User: The target is the NfeD-like C-terminal domain-containing protein from Cyanophyceae.

Target sequence: MSYSNCQGKAVVEREIRPEQKGRVRFRGSWWPARCDEEIIICSGEIVEVVGRCNITLVVQPLGKQQAQEP

Starting antibody Fv, numbered sequentially along each chain: VH: QVQLVQSGAEVKKPGSSVKVSCKASGGTFSNDIISWVRQAPGQGLEWMGGIYAGDGRTNYAQKFQGRVTITADESTSTAYMELSSLRSEDTAVYYCARSEYKDDYDNDYYITGLDIWGQGTTVTVSS VL: QSALTQPASVSASPGQSITISCTGTSSDIGDNMIVSWYQQHPGKAPKLLIFDVTNRPSGVSHRFSGSKSGNTASLTISGLQAEDEADYYCSSFLGPDNYVFGTGTKVTVL

Modelled complex:
Amino acid sequence: MSYSNCQGKAVVEREIRPEQKGRVRFRGSWWPARCDEEIIICSGEIVEVVGRCNITLVVQPLGKQQAQEP
Amino acid sequence: QVQLVQSGAEVKKPGSSVKVSCKASGGTFSNDIISWVRQAPGQGLEWMGGIYAGDGRTNYAQKFQGRVTITADESTSTAYMELSSLRSEDTAVYYCARSEYKDDYDNDYYITGLDIWGQGTTVTVSS
Amino acid sequence: QSALTQPASVSASPGQSITISCTGTSSDIGDNMIVSWYQQHPGKAPKLLIFDVTNRPSGVSHRFSGSKSGNTASLTISGLQAEDEADYYCSSFLGPDNYVFGTGTKVTVL
Repeated sequence: MSYSNCQGKAVVEREIRPEQKGRVRFRGSWWPARCDEEIIICSGEIVEVVGRCNITLVVQPLGKQQAQEP
Repeated sequence: QVQLVQSGAEVKKPGSSVKVSCKASGGTFSNDIISWVRQAPGQGLEWMGGIYAGDGRTNYAQKFQGRVTITADESTSTAYMELSSLRSEDTAVYYCARSEYKDDYDNDYYITGLDIWGQGTTVTVSS
Repeated sequence: QSALTQPASVSASPGQSITISCTGTSSDIGDNMIVSWYQQHPGKAPKLLIFDVTNRPSGVSHRFSGSKSGNTASLTISGLQAEDEADYYCSSFLGPDNYVFGTGTKVTVL
């Protein structure tokens, strides 16, 4: 919950698994990345960056931002 | 403890290339992300590019894209920076510097900066 | 790829405190800005003083502190000493293999 504010889309370059960091490309650089959900996110998928802990980005699948329309 | 030792000074003519080496010791080279940073006389620091020694992935500052090539040789724990088509404006001290990335799930304490620097390599470009 | 803006020089007497500003655009400093600070004495390689805006590496004096507000990061040197006379650079961490440096500030101890 207390992640640094970091937003935007990233592309998975190395698969992200529960309890196993992957890698994404975000804003012109690679970053280690994890997802705090019990899911697998495959290489090539587009994810939403929702936070950062040290240099590790916290990401989630794109379908997580629904029902929050103005 | 971790040290970066660079190759010696070079004098080059315009239009030629220079290749500077940066040998790491005292750590695990495959964990190192090596950056190259230059400093012209009386000027500030300028980031040129970097390489993750663990997989060889590179990134270059737009200004140097197409002229700089950064490589790493894990067997010798050495990174290299080659700058081509040299001009007098490329006269500078060239530093290698590193940050460490450990591929560990609980990696909340990585230093987000260049914590170890080489001694610098003076490259002089003159006709 | 624009440099972060710093004042060209700052001076003060021994024992005083100084603050060096580092200003970028919102894409450079913004809400997720990750800033480091470096000290460079003449003829020497830079030395990391501060990373991730406020953190000191082991061995760096508590007289050095960092902060951020808006698009500006700041380095404060308290209890200024003669050996603090050096050039100081901020840098924005844009990813593990992507940095940009500030324009540099010469600190003079009077």

Model: Every structure and outcome here is predicted, and none is measured.

User: Does heavy-chain p.Asp108Leu with light-chain p.Leu94Tyr strengthen the binder's hold on the target?

Model: No, predicted binding gets weaker. In the parent sequence, the best design so far, Asp108 in CDR-H3 has no steady contact, and Leu94 in CDR-L3 only grazes target Arg27, Ser29 and Trp31. The candidate cannot be placed reliably, so contacts do not explain the loss.

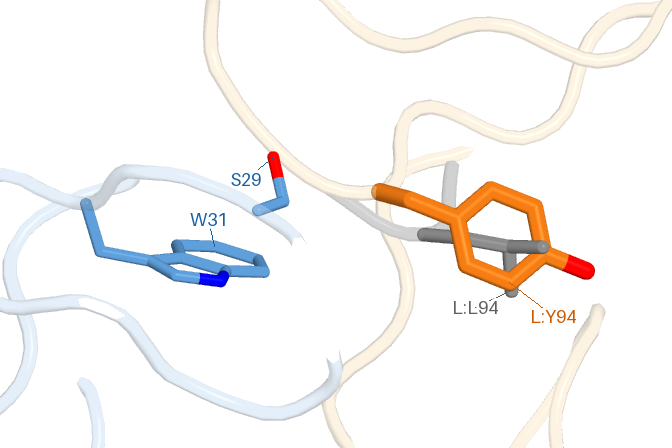
Light-chain p.Leu94Tyr near target Ser29 and Trp31, with the old side chain gray, the new one orange and target residues blue. In every panel, a dashed line is a polar contact in that particular model; the description keeps to bonds found in a majority of the models.

User: Is heavy-chain p.Asn59Phe with light-chain p.Asp31Pro something I'd regret ordering?

Model: Probably; predicted binding gets far worse. Asn59 in CDR-H2 hydrogen-bonds to the backbone of target Gly28, and Asp31 in CDR-L1 to target Asn5. Neither new side chain can make such bonds, which may matter, though the candidate's pose is uncertain.

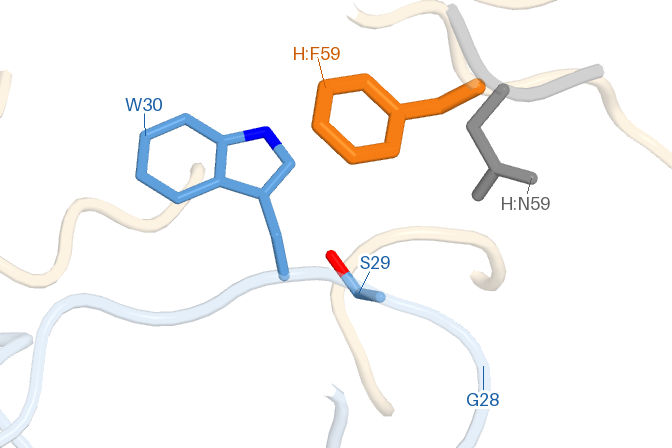
Heavy-chain p.Asn59Phe, laid onto the parent's pose, near target Gly28, Ser29 and Trp30.

User: What is the expected affinity change for heavy-chain p.Tyr110Phe with light-chain p.Pro96Gly?

Model: A predicted decrease. Tyr110 in CDR-H3 rests against target Ile55, and Pro96 in CDR-L3 against target Trp30 and Trp31. No dependable pose emerges afterward. Glycine may loosen the loop, but the missing tyrosine hydroxyl could also contribute.

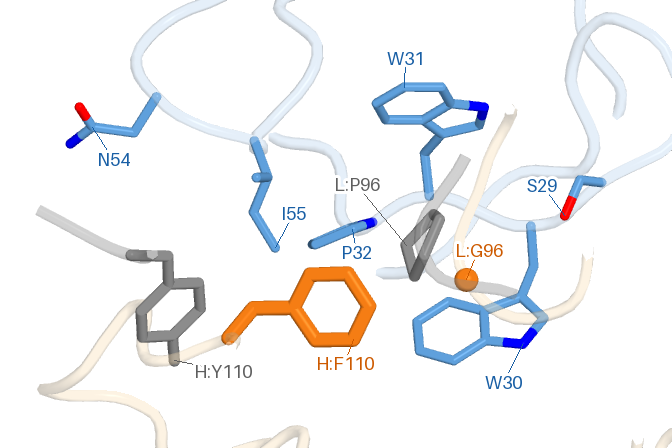
Light-chain p.Pro96Gly and heavy-chain p.Tyr110Phe near target Trp30, Trp31 and Ile55.

User: Pick the word for binding with light-chain p.Phe93Leu and p.Gly95Phe: stronger or weaker?

Model: Much weaker, by prediction. In CDR-L3, Phe93 lies against target Trp31 and Ile55, while Gly95 skims target Ser29 and Trp31. Shrinking one side chain and adding a bulky one nearby may spoil the fit, though the new arrangement is unresolved.

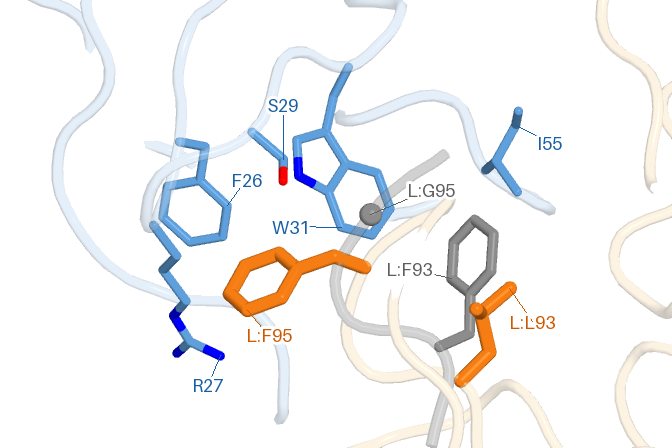
Light-chain p.Gly95Phe and p.Phe93Leu near target Ser29, Trp31 and Ile55.

User: With heavy-chain p.Tyr52Lys and p.Asn59Leu, would the binder hold on more firmly?

Model: No, less firmly in the model. In CDR-H2, the swaps remove the Tyr52 ring that meets target Trp30 and the Asn59 amide that bonds to target Gly28. Either loss could matter, and there is no trustworthy pose to show what replaces them.

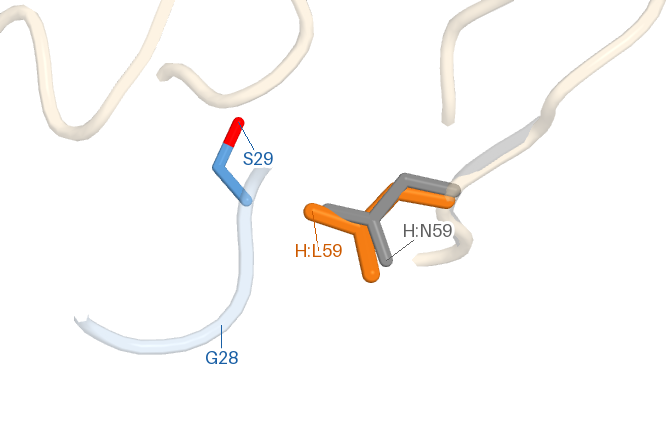
Heavy-chain p.Asn59Leu, laid onto the parent's pose, near target Gly28 and Ser29.

User: Do heavy-chain p.Asp104Gly and p.Asp108Tyr weaken or strengthen the association?

Model: They are predicted to weaken it. In CDR-H3, Asp104 bonds through its backbone to target Lys21, and Asp108 has no steady partner. Glycine could keep that bond but may make the loop too flexible, a tentative reading since the candidate's placement is unclear.

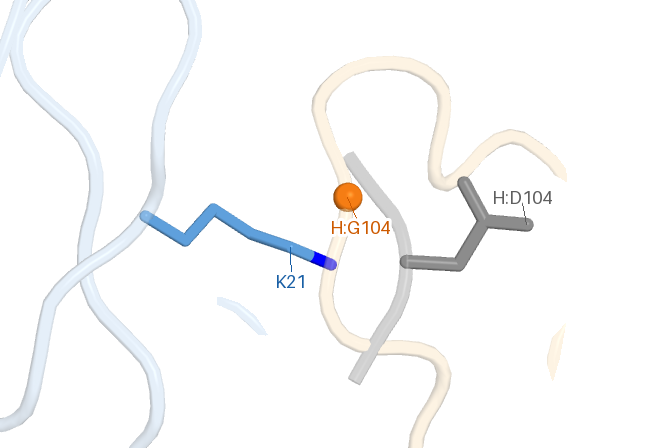
Heavy-chain p.Asp104Gly near target Lys21.

User: Does heavy-chain p.Tyr101His with light-chain p.Leu94Tyr strengthen the hold?

Model: No, computed binding gets weaker. Tyr101 in CDR-H3 covers target Trp30, Pro32 and Ile55, whereas histidine only brushes Ile55. Light-chain position 94 stays peripheral. Heavy-chain Tyr52 gains a bond to the backbone of target Trp30, but light-chain Pro96 loses its packing there. A smaller, more polar ring may suit this hydrophobic patch poorly.

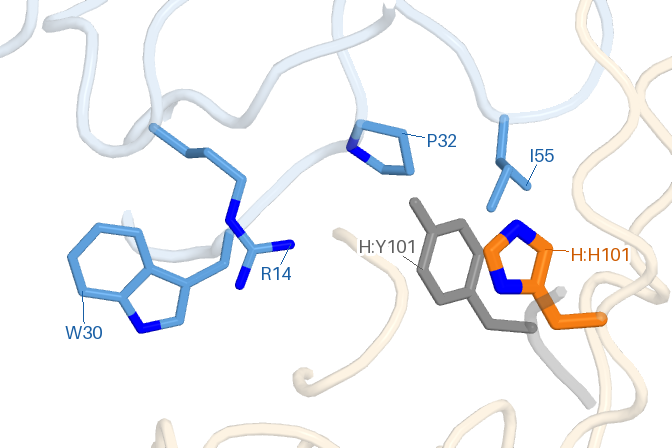
Heavy-chain p.Tyr101His near target Trp30, Pro32 and Ile55.

User: Would I regret ordering heavy-chain p.Asn107Tyr with light-chain p.Leu94Val?

Model: Probably; predicted binding gets worse. Asn107 in CDR-H3 bonds through its backbone to target Asn54, while tyrosine finds no lasting contact. Light-chain Val94 stays as marginal as leucine. A new salt bridge from heavy-chain Asp108 to target Lys21 apparently does not compensate.

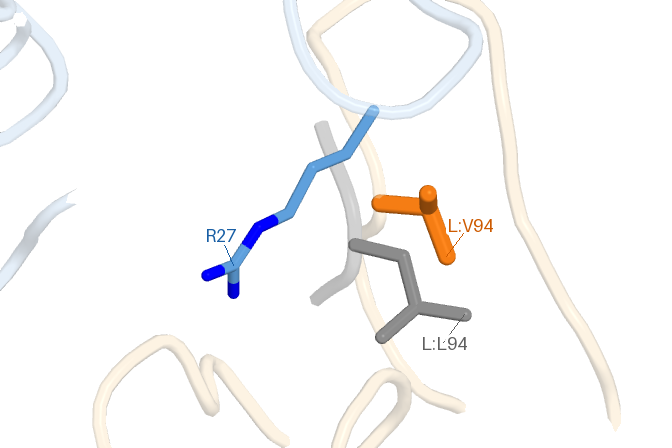
Light-chain p.Leu94Val near target Arg27.

User: What affinity change is expected for heavy-chain p.Tyr101Phe with light-chain p.Asn98Tyr?

Model: None to speak of is predicted, so the parent sequence stays. Heavy-chain Phe101 keeps target Trp30 and Pro32 but loses Ile55. In CDR-L3, Tyr98 settles against target Gly28 and Ser29, which asparagine only grazes. The effects may cancel, or both may be small.

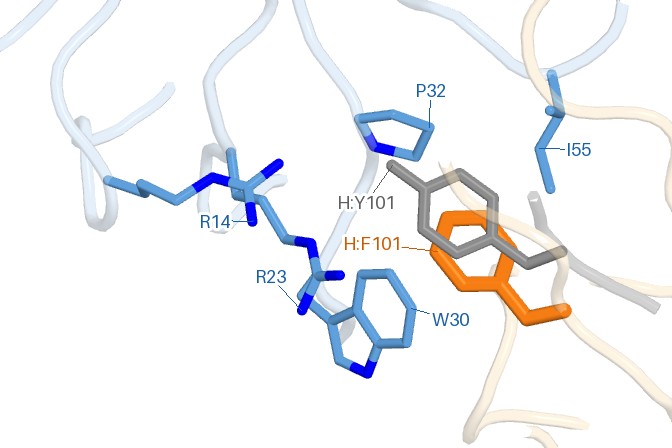
Heavy-chain p.Tyr101Phe near target Trp30, Pro32 and Ile55.

User: Stronger or weaker with heavy-chain p.Arg57Thr and light-chain p.Asp97Thr?

Model: Stronger, by prediction, and this candidate becomes the parent sequence. Arg57 in CDR-H2 forms a salt bridge with target Glu13 but sits close to target Arg23 and Arg25. Threonine gives up the bridge, hydrogen-bonds to Arg23 and stays against target Trp30, plausibly relieving charge repulsion. In CDR-L3, position 97 trades a bond to target Ser29 for bonding and packing with Trp30.

Heavy-chain Asp55 takes over from Asp103 in pairing with target Arg14. The light-chain Leu94 backbone gains a bond to target Ser29, and heavy-chain Asn59 loses its bond to target Gly28. Neither swap can take sole credit.

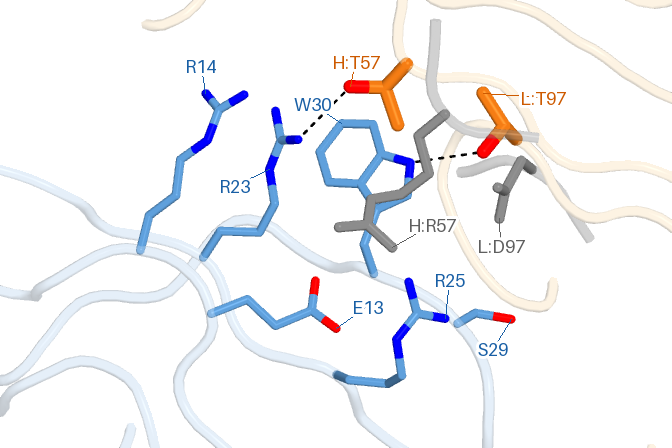
Heavy-chain p.Arg57Thr and light-chain p.Asp97Thr near target Glu13, Arg23, Arg25, Ser29 and Trp30.

User: Would heavy-chain p.Thr57Ile with light-chain p.Thr97Pro hold the target more firmly?

Model: No, less firmly in the model. Heavy-chain Ile57 still touches target Trp30 but cannot bond to Arg23, and light-chain Pro97 loses both bonding and packing with Trp30. Light-chain Gly95 and Pro96 gain backbone bonds, yet the result suggests that at least one threonine is useful.

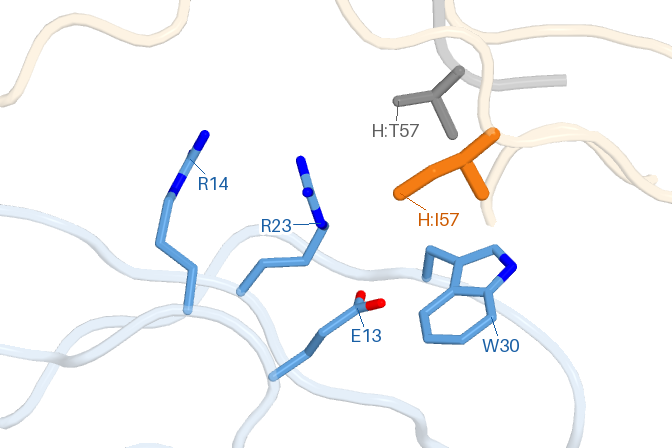
Heavy-chain p.Thr57Ile near target Arg23 and Trp30.

User: Does heavy-chain p.Thr112Pro with light-chain p.Phe93Met weaken or strengthen the association?

Model: It strengthens the predicted association, and both swaps enter the parent sequence. In CDR-H3, Thr112 grazes target Ile55, and proline grazes Asn54 as well. Light-chain Met93 keeps target Ile55 but gives up Trp31. Heavy-chain Tyr105 exchanges packing against target Lys21 for a hydrogen bond to target Asp36. Proline may steady the loop, but the contacts offer no clear explanation.

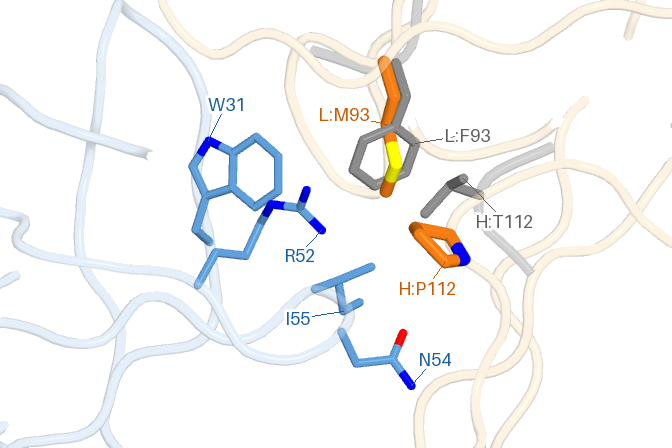
Light-chain p.Phe93Met and heavy-chain p.Thr112Pro near target Trp31, Asn54 and Ile55.

User: Do light-chain p.Ile34Gln and p.Leu94Ser strengthen the hold?

Model: No, predicted binding gets far weaker. Ile34 in CDR-L1 lies against target Trp31 and Arg52, while glutamine instead bonds to the backbone of target Asn54. Light-chain position 94 keeps its backbone bond to target Ser29 but loses the one to Trp31. The links from light-chain Asp52 to target Arg52 and from heavy-chain Tyr110 to target Asn54 also go. Lost nonpolar packing may contribute, and new salt bridges from heavy-chain Asp103 do not rescue the candidate.

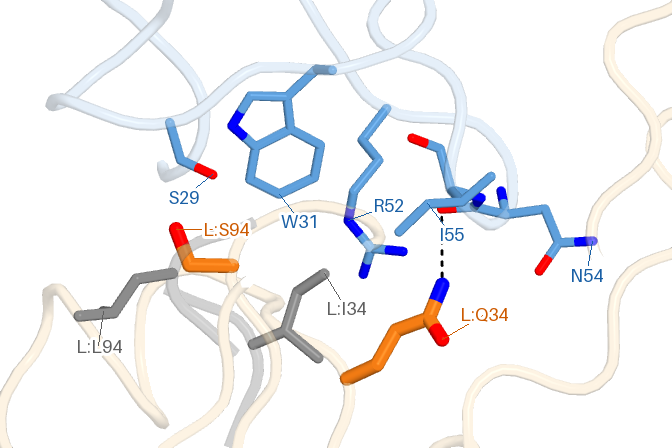
Light-chain p.Ile34Gln and p.Leu94Ser near target Ser29, Trp31, Arg52 and Asn54.

User: Are light-chain p.Ile34Val and p.Pro96Val swaps I'd regret ordering?

Model: Probably; modelled binding gets worse. The shorter Val34 hardly reaches target Arg52 and leaves Trp31. Val96 keeps target Trp30, adding a backbone-to-backbone bond, and trades target Trp31 and Ile55 for Pro32. Light-chain Asn32 and Met93 gain contacts, but light-chain Asp52 and heavy-chain Tyr110 again lose their links. Shape, as well as hydrophobicity, seems to matter here.

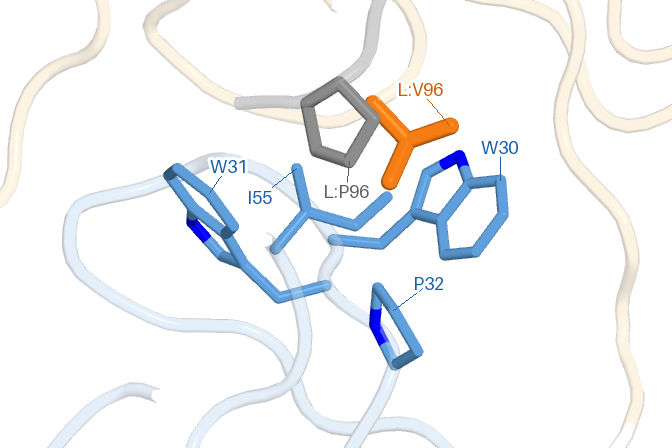
Light-chain p.Pro96Val near target Trp30, Trp31, Pro32 and Ile55.

User: What is the expected affinity change for light-chain p.Asp31Tyr with p.Asn98Pro?

Model: A large predicted decrease. Position 31 trades a backbone bond to target Arg27 for packing against target Asn5, and Pro98 loses asparagine's bond to target Ser29. The binder shifts, bringing heavy-chain Ile33 and Asn59 against target Trp30 while losing bonds to target Asp36 and Asn54. The original polar residues may help set its orientation.

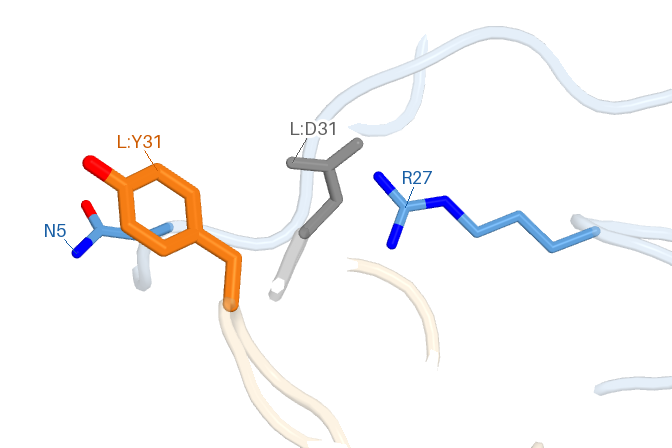
Light-chain p.Asp31Tyr near target Asn5 and Arg27.

User: Pick the word for heavy-chain p.Asp103Glu with light-chain p.Met93Gln: stronger or weaker?

Model: Weaker, as computed. Asp103 in CDR-H3 only skims target Lys21, and the longer glutamate forms salt bridges with target Arg14 and Arg23. However, light-chain Gln93 loses methionine's close fit against target Ile55, and heavy-chain Asp104 and Tyr105 lose their bonds to target Lys21 and Asp36. These losses may outweigh the new charge pairs.

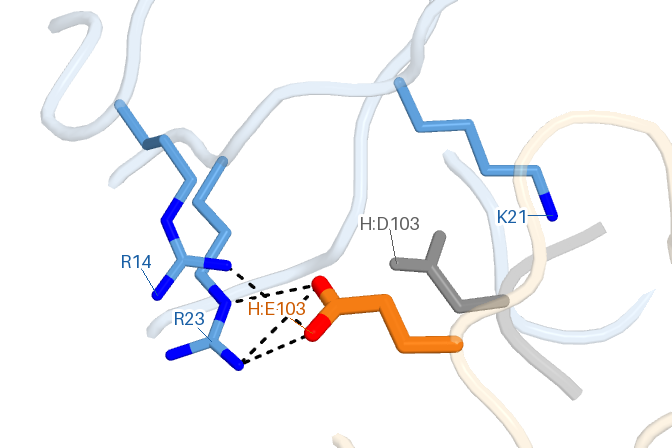
Heavy-chain p.Asp103Glu near target Arg14, Lys21 and Arg23.

User: With heavy-chain p.Pro112Glu and light-chain p.Asn32Leu, would the binder hold on more firmly?

Model: No, about as firmly by prediction, so the parent sequence stays. Heavy-chain Glu112 loses proline's faint contacts. In CDR-L1, Asn32 touches target Asn5, whereas leucine nestles against target Gln7, Phe26 and Gly51 and bonds through its backbone to target Arg52. Heavy-chain Tyr105 loses target Glu19, Arg34 and Asp36, so gains and losses may balance.

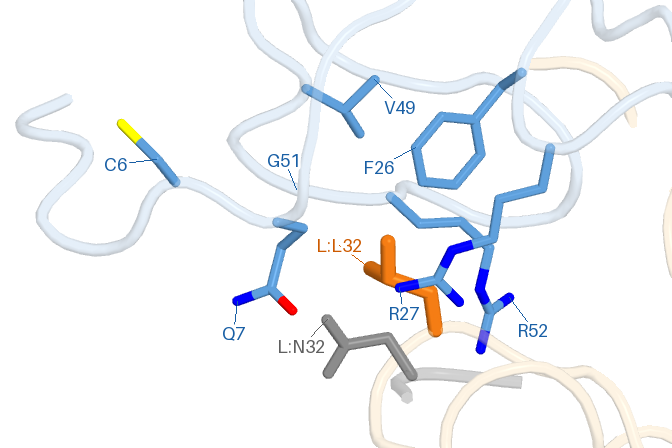
Light-chain p.Asn32Leu near target Gln7, Phe26, Gly51 and Arg52.

User: Does heavy-chain p.Asp104Asn with light-chain p.Asn32Ser weaken or strengthen the association?

Model: It strengthens the predicted association, and both swaps are kept. Heavy-chain Asn104 retains the backbone bond to target Lys21. Light-chain Ser32 leaves target Asn5 and bonds through its backbone to target Arg52. Heavy-chain Asp106 gains a salt bridge with target Arg34, while light-chain Ile34 loses target Trp31. Removing a charge from the acidic CDR-H3 may help it settle, but the swaps' effects cannot be separated.

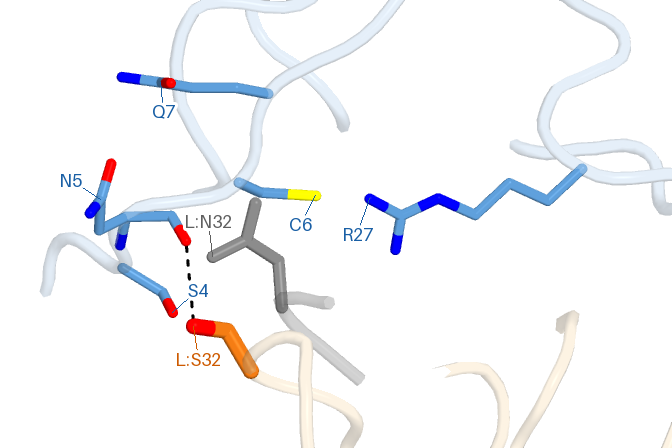
Light-chain p.Asn32Ser near target Asn5, Cys6, Gln7 and Arg27.

User: Which design is best overall?

Model: That latest candidate, predicted to bind far better than the start, with a confidently modelled interface. It carries heavy-chain p.Arg57Thr, p.Asp104Asn and p.Thr112Pro, and light-chain p.Asn32Ser, p.Phe93Met and p.Asp97Thr.

Its sequence: VH: QVQLVQSGAEVKKPGSSVKVSCKASGGTFSNDIISWVRQAPGQGLEWMGGIYAGDGTTNYAQKFQGRVTITADESTSTAYMELSSLRSEDTAVYYCARSEYKDNYDNDYYIPGLDIWGQGTTVTVSS VL: QSALTQPASVSASPGQSITISCTGTSSDIGDSMIVSWYQQHPGKAPKLLIFDVTNRPSGVSHRFSGSKSGNTASLTISGLQAEDEADYYCSSMLGPTNYVFGTGTKVTVL

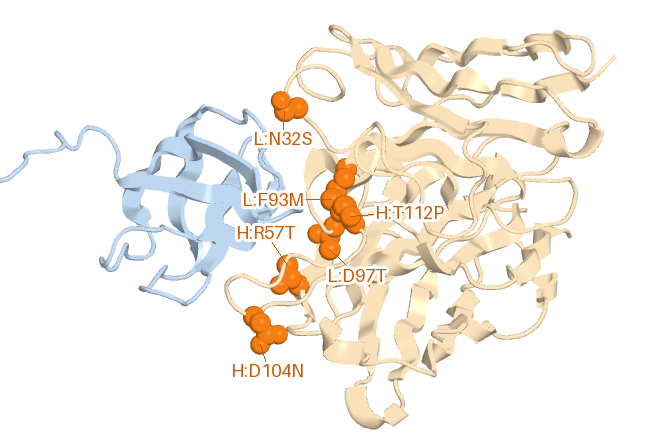
The whole final complex, with the target pale blue, the binder pale orange and side chains that differ from the start as orange spheres.

User: What does this target want from a binder?

Model: The predictions favor close nonpolar packing over target Trp30, Trp31, Pro32 and Ile55, supplied by aromatic heavy-chain Tyr52, Tyr101 and Tyr110 and by light-chain Ile34, Met93 and Pro96. Beside target Trp30, they favor small, neutral hydrogen-bonding side chains, namely threonine at heavy-chain 57 and light-chain 97.

Around that patch, acidic residues meet the target's arginines: heavy-chain Asp55 pairs with target Arg14 and Arg23, heavy-chain Asp106 with target Arg34, and light-chain Asp31 and Asp52 with target Arg27 and Arg52, respectively. Bonds from the binder's backbone reach target Lys21, Ser29, Arg52 and Asn54.

The predictions argue against positive charge near target Arg23, glutamine at light-chain 34 or 93, replacing light-chain Pro96, and proline at light-chain 31, 97 or 98. They also disfavor extra salt bridges that come at the cost of existing packing and bonds. Because every candidate combines swaps, each single-position preference remains an inference.